Side-chain substitutions in a minibinder against ribonuclease VapC

The target is ribonuclease VapC from Pseudomonadota: MRAADVFLDTNVVLYLLSADARKADVAETLIQRGGTVSVQVLNEAAAVARRKLQMPLAEIREWLAAVRACCAVVPLTVAEHDEALRLCERYALAFYDALIVAAALAAGAQVLYTEDLQPGLVIDGRLQVVNPFAVDN

The starting minibinder is: DDDDDDYEFEFEFVFSSSDRAVRILSIYKRFYRLFLVAYKRSRENNSPFSPEELRKLRAFAERAKEIEKEF

Structure prediction before any mutation:
């Protein structure tokens, strides 16, 4: 699977900082394989790290630079905003989930890795939602 | 707070540990590994890092080594 076919949600980026070594290893593996994130994913990760982790800005810069070294970054436009509204209505998604899905669709991704959303959900018949952190049974 | 709580899932982070220096080391080793993979891939793909990107890679590696030496 090509890196352009994979989109990573905010929780994948955040789990790179997790004290749970298993989840952090999964996150590192997914990020080093490459993929795509939106600017919104980077912004949400930075906001969570500042607010909930009191992480110094210098460390946030280094963390997200490492993510950006491996992953492509796509912007958000009005098109993704409009698409997010459609997805909210059609799939009953929370708006910021819908915005990440919209960015993944716009990037041409086939897989969205996230701990959230219903695992196995297929958006518009072409974007599969996968939880890479799920434990067995 | 945002109206999307999914990305605010349960999170245990390395900065809450009383052994903060060891936890920070583990994070910076991950960052270094990611940068190194990206650098190797850029060389293999004839998409070389810019001079600025190379300076960041070297600085990052030196910071990880400095942190490791403290333990």
């Amino acid at each position: 699977m090509r890196a352009a076919d994979v989109f990573l949600d905010t929780n994948v980026v955040l789990y790179l900082l997790s004290a749970d070594a298993r989840k952090a290893d999964v996150a590192e593996t997914l990020i080093q394989r490459g993929g795509t994130v939106s600017v919104q994913v980077l912004n949400e990760a930075a906001a969570v790290a500042r607010r909930k982790l009191q992480m110094p800005l210098a460390e946030i810069r280094e963390w997200l630079a490492a993510v950006r070294a491996c992953c492509a970054v796509v912007p958000l436009t009005v098109a993704e905003h409009d698409e997010a509204l459609r997805l909210c209505e059609r799939y009953a998604l929370a708006f910021y989930d819908a915005l990440i899905v919209a960015a993944a669709l716009a990037a041409g991704a086939q897989v969205l890795y996230t701990e959230d959303l219903q695992p196995g959900l297929v958006i518009d018949g072409r974007l599969q939602v996968v939880n890479p952190f799920a434990v067995d049974n | 707070d945002d109206d999307d709580d999914d990305y605010e899932f349960e999170f245990e982070f390395v900065f809450s540990s009383s052994d903060r220096a060891v936890r920070i080391l583990s994070i910076y080793k991950r960052f270094y590994r990611l940068f190194l993979v990206a650098y190797k891939r850029s060389r293999e793909n004839n998409s070389p890092f810019s001079p600025e990107e190379l300076r960041k890679l070297r600085a990052f590696a030196e910071r990880a080594k400095e942190i490791e030496k403290e333990f």

All the structures here are modeled, so every effect on binding is a prediction and none is a measurement.

Variant 1. We begin with E12L/E70K, and predicted binding is about the same as for the starting design, our baseline. In the binder's first helix, Glu12 makes a backbone-to-backbone hydrogen bond with target Ala19, whereas leucine only grazes target Ser18 and Ala19. Binder position 70, in the third helix, has no stable contact with either charge. The pose shifts and other contacts go, including the salt bridge from binder Arg20 to target Glu59, at no apparent net cost. The baseline stays.

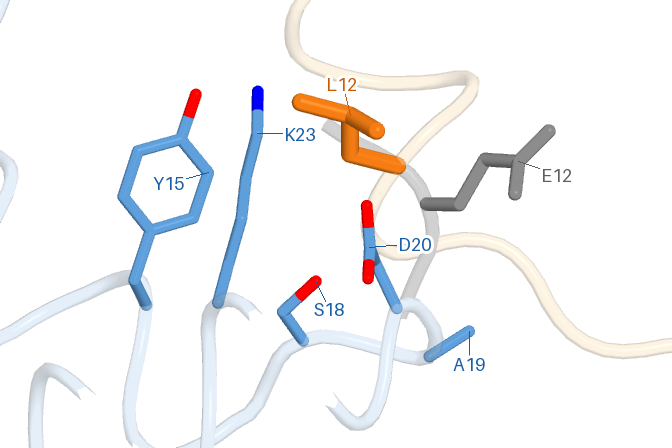
E12L near target Ser18 and Ala19, with the old side chain gray, the new one orange and target residues blue. These views use one predicted model apiece and draw its polar contacts as dashes; a bond that most other predictions lack is treated as absent in the text.

Variant 2. E10F/R23H/K56Y is predicted to improve binding. The binder's Glu10 only brushes target Tyr15, and its Arg23 and Lys56 have no steady partners. Now Phe10 rests on target Ser18; His23, in the second helix, hydrogen-bonds to the backbone of target Leu17 and lies against Ala19; and Tyr56, in the third, covers target Glu62 and Ala65. Rings may fit these surfaces better than flexible charged chains, but the pose also shifts and we cannot divide the credit. All three enter the baseline.

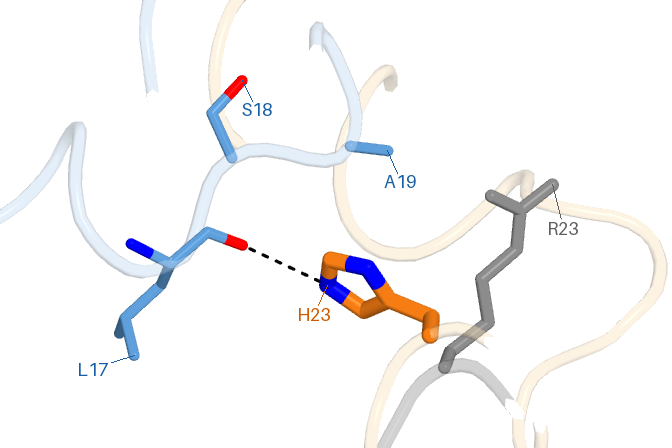
R23H beside target Leu17, Ser18 and Ala19.

Variant 3. With R30N/A38Y/R63N, predicted binding is far weaker. In the second helix, binder Arg30 forms salt bridges with target Asp25 and Glu28, and binder Ala38 sits against target Ala69. Binder Arg63 only skims target Glu62. The variant cannot be placed reliably, so its contacts are unknown. Lost charge pairing and crowding by tyrosine are both plausible causes, and we keep the baseline.

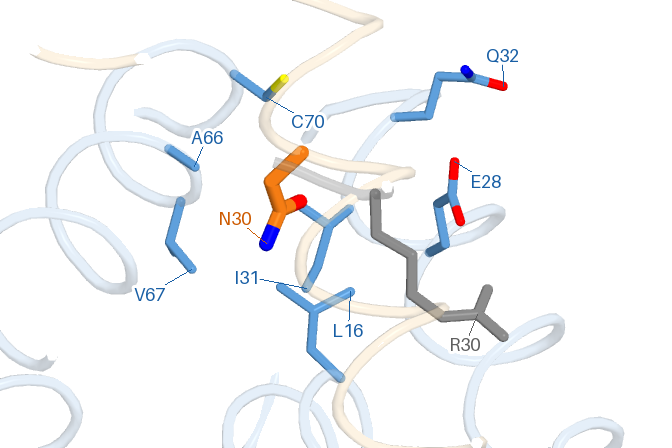
R30N laid onto the earlier design's pose, with target residues including Leu16, Glu28 and Gln32.

Variant 4. The calculation favors F31I/A59I. Binder Phe31 touches a hydrophobic patch of target Leu16, Leu17, Trp63 and Ala66, while the smaller isoleucine retains only Trp63. Binder position 59 has no steady target contact before or after. Elsewhere, binder His23 gains contact with target Ser18 and a hydrogen bond to the Ala19 backbone, while binder Tyr28 leaves target Glu62. The helices may settle more comfortably, although neither substitution is isolated. We carry both forward.

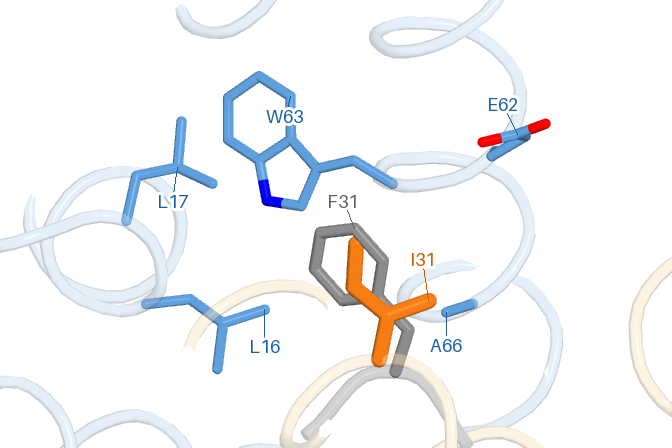
F31I among target Leu16, Leu17, Trp63 and Ala66.

Variant 5. F10Y/Y56H is predicted to impair binding. Binder Phe10 has no lasting contact in this baseline, and tyrosine reaches target Tyr15 and Glu115. At binder position 56, histidine stays against target Glu62 and adds a hydrogen bond to it, but loses Ala65. The larger ring's coverage may be worth more than that bond, or the new hydroxyl at position 10 may be costly to bury. Neither is kept.

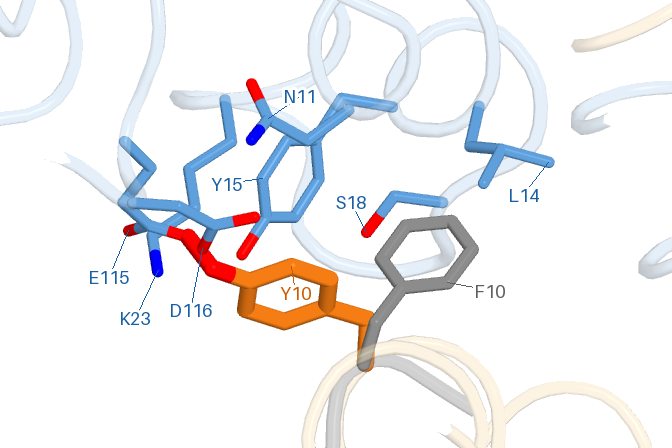
F10Y with nearby target residues, including Tyr15 and Glu115.

Variant 6. F11G leaves predicted binding essentially unchanged. Binder Phe11 lies on target leucines in the starting design, but has no steady contact in the current baseline, and neither does glycine. That probably explains why a whole aromatic ring can go with so little effect. The baseline retains Phe11.

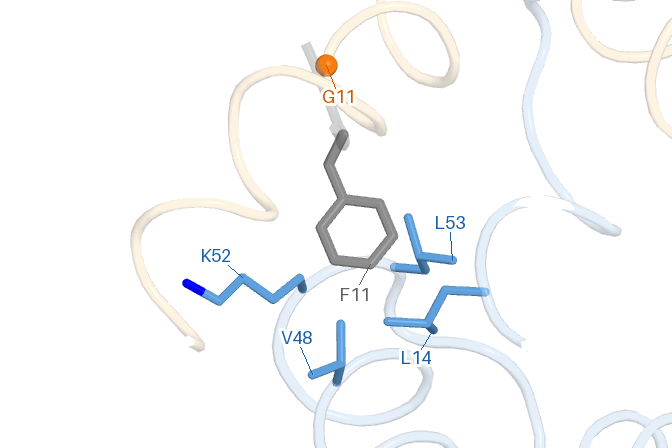
F11G with target Leu14, Val48, Lys52 and Leu53.

Variant 7. Y7H/R33H ranks level with the baseline, which stays in place. Binder position 7 has no steady partner with either ring. Binder Arg33 forms a salt bridge with target Glu28, and histidine replaces it with hydrogen bonds to Glu28 and Gln32. One kind of polar contact seems able to stand in for another here.

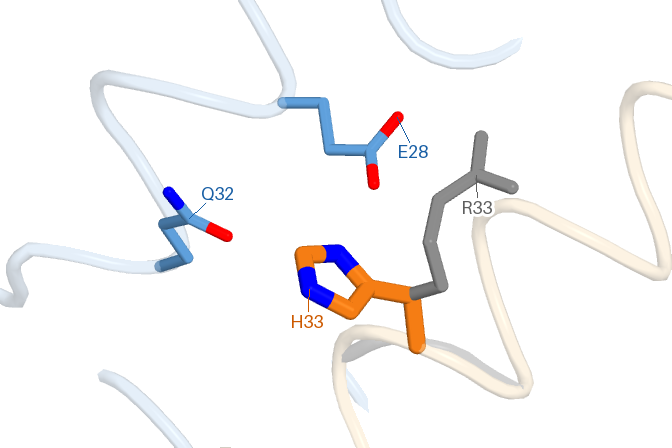
R33H beside target Glu28 and Gln32.

Variant 8. For R63Y, the calculation shows no real preference. Arg63, in the binder's third helix, pairs with target Glu62 in this baseline, and tyrosine gives up that salt bridge without finding another contact. The bridge apparently adds little, as is common when water competes for both charges. We stay with arginine.

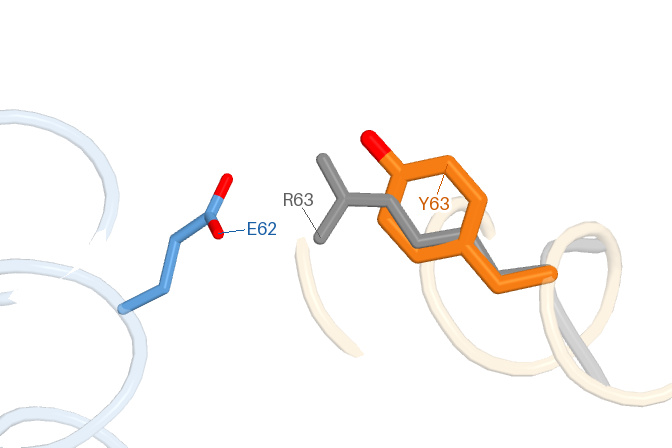
R63Y near target Glu62.

Variant 9. V14T/A38V is predicted to diminish binding sharply. Binder position 14 makes no stable target contact as valine or threonine, and binder position 38 touches target Ala69 and Cys70 as alanine or valine. The contacts alone therefore do not explain the drop. Branched valine may be too bulky for this close approach, and it suits a helix less well than alanine, but the substitutions come together. Both are dropped.

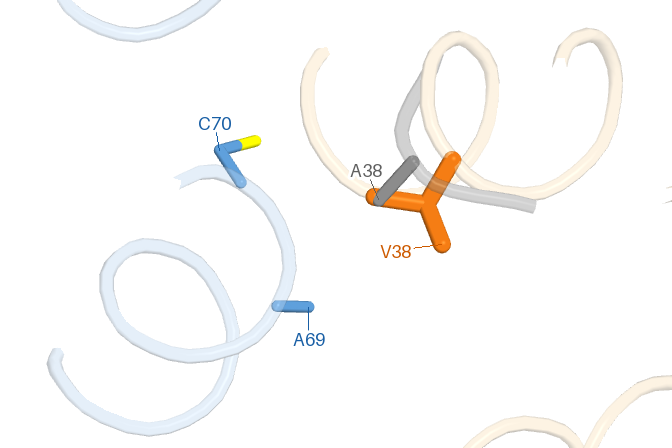
A38V against target Ala69 and Cys70.

Variant 10. With F15L, predicted binding holds about steady. Neither phenylalanine nor leucine at this position in the binder's first helix keeps a contact with the target, so exchanging one hydrophobic side chain for another seems to matter little. The baseline is unchanged.

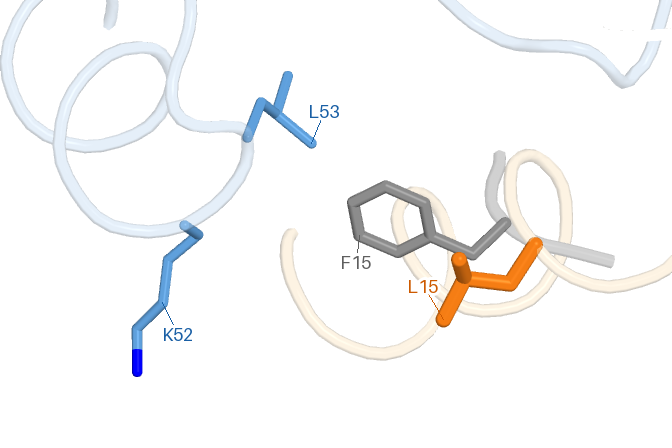
F15L with target Lys52 and Leu53.

Variant 11. V37N is neither favored nor disfavored by the calculation. In the binder's second helix, valine and asparagine both lean on target Gln32, suggesting that this spot accepts a polar side chain as readily as a nonpolar one. Binder Phe11 also picks up target Leu17, with no net benefit. Val37 remains.

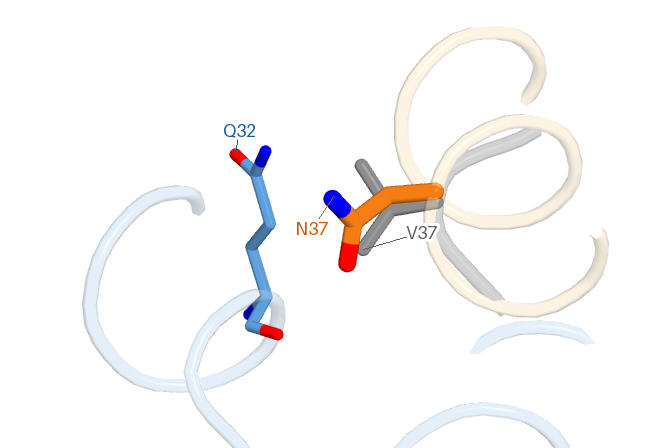
V37N beside target Gln32.

Variant 12. D6E/E8N/E53D makes little difference to predicted binding. Binder Asp6 has no steady partner, and the longer glutamate comes near the like charge of target Asp116. Binder position 8 stays unengaged, while position 53 goes from grazing target Ala69 to grazing Ala65 as well. Any repulsion appears small or offset, and none of these substitutions is adopted.

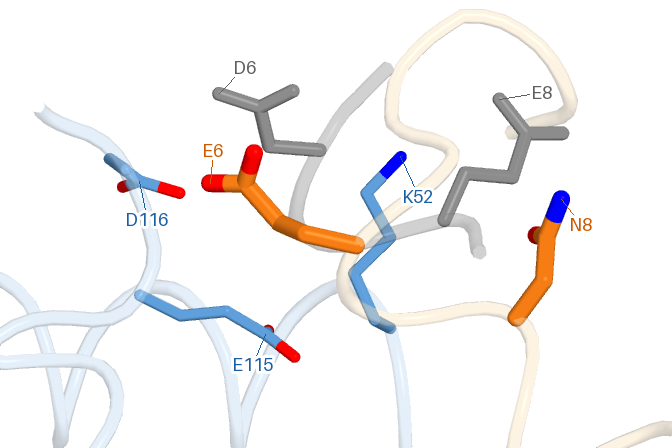
D6E and E8N with target Lys52, Glu115 and Asp116.

Variant 13. V14T/V37E ranks about equal to the baseline and is not carried forward. Binder position 14 again lacks a stable contact, and glutamate at 37 lies against target Gln32 just as valine does. Compare this with variant 9: because V14T is tolerated here, A38V becomes the likelier cause of that large predicted loss.

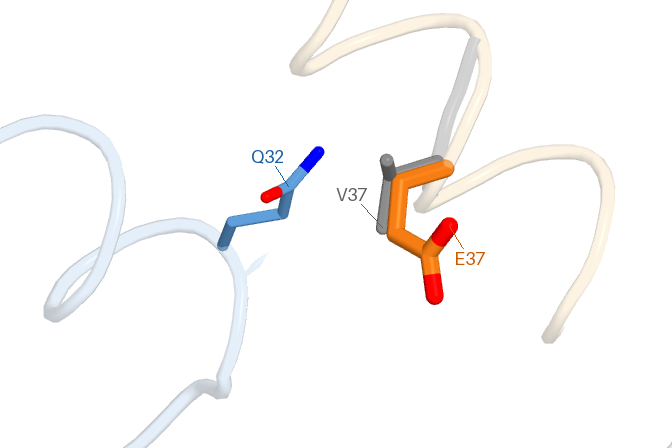
V37E beside target Gln32.

Variant 14. Predicted binding is weaker with F15Y/Y28K. Binder position 15 goes from no steady contact to a faint touch on target Leu53. Binder Tyr28 hydrogen-bonds to target Glu59, whereas lysine forms salt bridges with both Glu59 and Glu62. Those pairs may not repay the loss of the ring and the cost of stripping water from the charges, although F15Y could also be responsible. We keep neither.

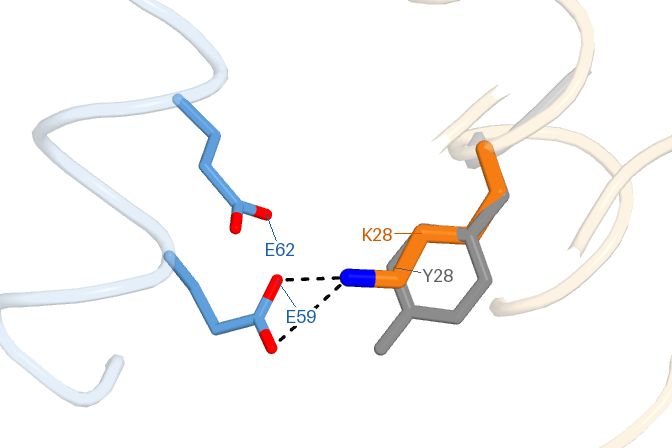
Y28K with target Glu59 and Glu62.

Variant 15. Y28F is predicted to boost binding. Removing the hydroxyl from binder Tyr28 removes its hydrogen bond to target Glu59, and phenylalanine has no steady target contact, so these contacts do not explain the gain. Perhaps a nonpolar ring supports the binder's own packing without partly burying a polar group, which would fit the lysine result too. Phe28 joins the baseline.

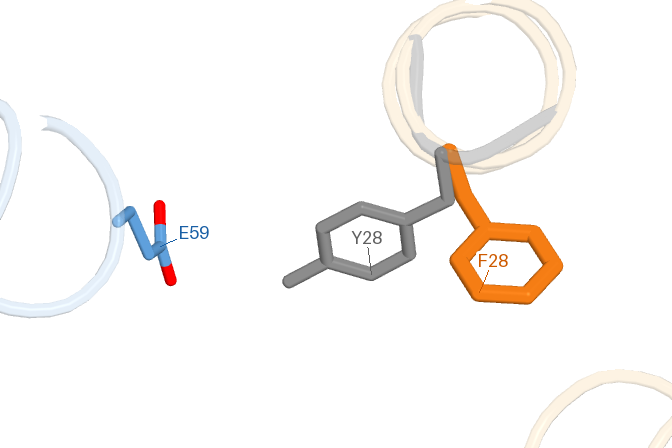
Y28F near target Glu59.

Variant 16. Y7N/V14F/R30F ranks far lower. Binder position 7 trades packing on target Leu53 for a glancing touch on Lys52, and binder position 14 loses its faint contact with target Ala19. Binder Phe30 lies on target Leu16, Leu17 and Trp63, but cannot make arginine's salt bridges to Asp25 and Glu28. The pose shifts, and binder His23 loses its hydrogen bond to target Ala19. Losing Arg30 is a likely cause, though not an isolated one. The baseline stands.

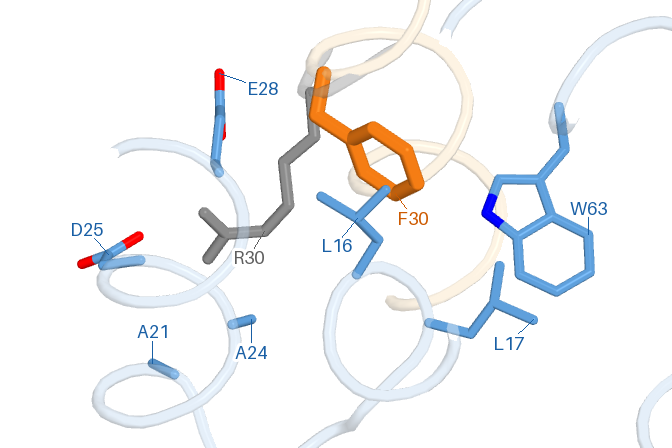
R30F among target Leu16, Leu17, Asp25, Glu28 and Trp63.

The best design overall is variant 15, which carries E10F/R23H/Y28F/F31I/K56Y/A59I. Its interface is modeled with confidence, and its predicted binding is far stronger than that of the starting design.

Its sequence is: DDDDDDYEFFFEFVFSSSDRAVHILSIFKRIYRLFLVAYKRSRENNSPFSPEELRYLRIFAERAKEIEKEF

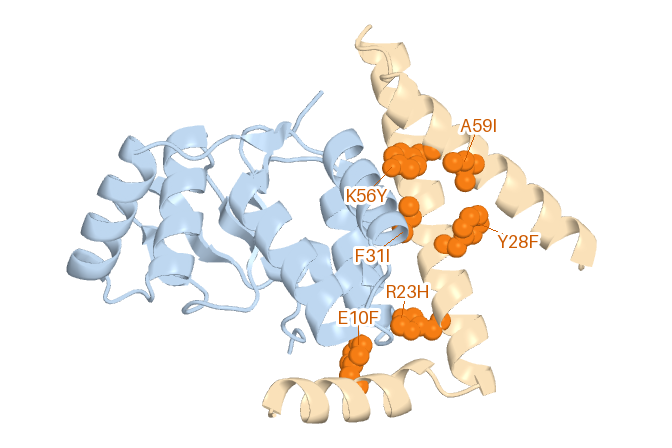
The whole final complex, with the target pale blue, the binder pale orange and the side chains that differ from the start as orange spheres.

So what does VapC want from a binder? The predictions favor an interface carried by the binder's second helix. At one end, His23 hydrogen-bonds to the target backbone at Leu17 and Ala19. Binder Arg30 then supplies a long, positive side chain for target Asp25 and Glu28. Hydrophobic Ile27, Ile31, Leu34 and Phe35 of the binder cover the target surface around Leu16, Leu17, Trp63 and Ala66, and the binder's small Ala38 fits against target Ala69 and Cys70.

Around that core, the favored binder has Tyr56 lying over target Glu62 and Ala65, aromatic rings at 7 and 10 on target Leu53, and a nonpolar ring at 28, the only gain traced to a single substitution. Binder positions 11, 33, 37 and 63 tolerate the replacements tried. The calculations disfavor variants that remove Arg30, enlarge Ala38, or put lysine at 28 or histidine at 56, although each of those lessons rests on combined substitutions. They also give no reason to add a hydrogen bond or salt bridge for its own sake.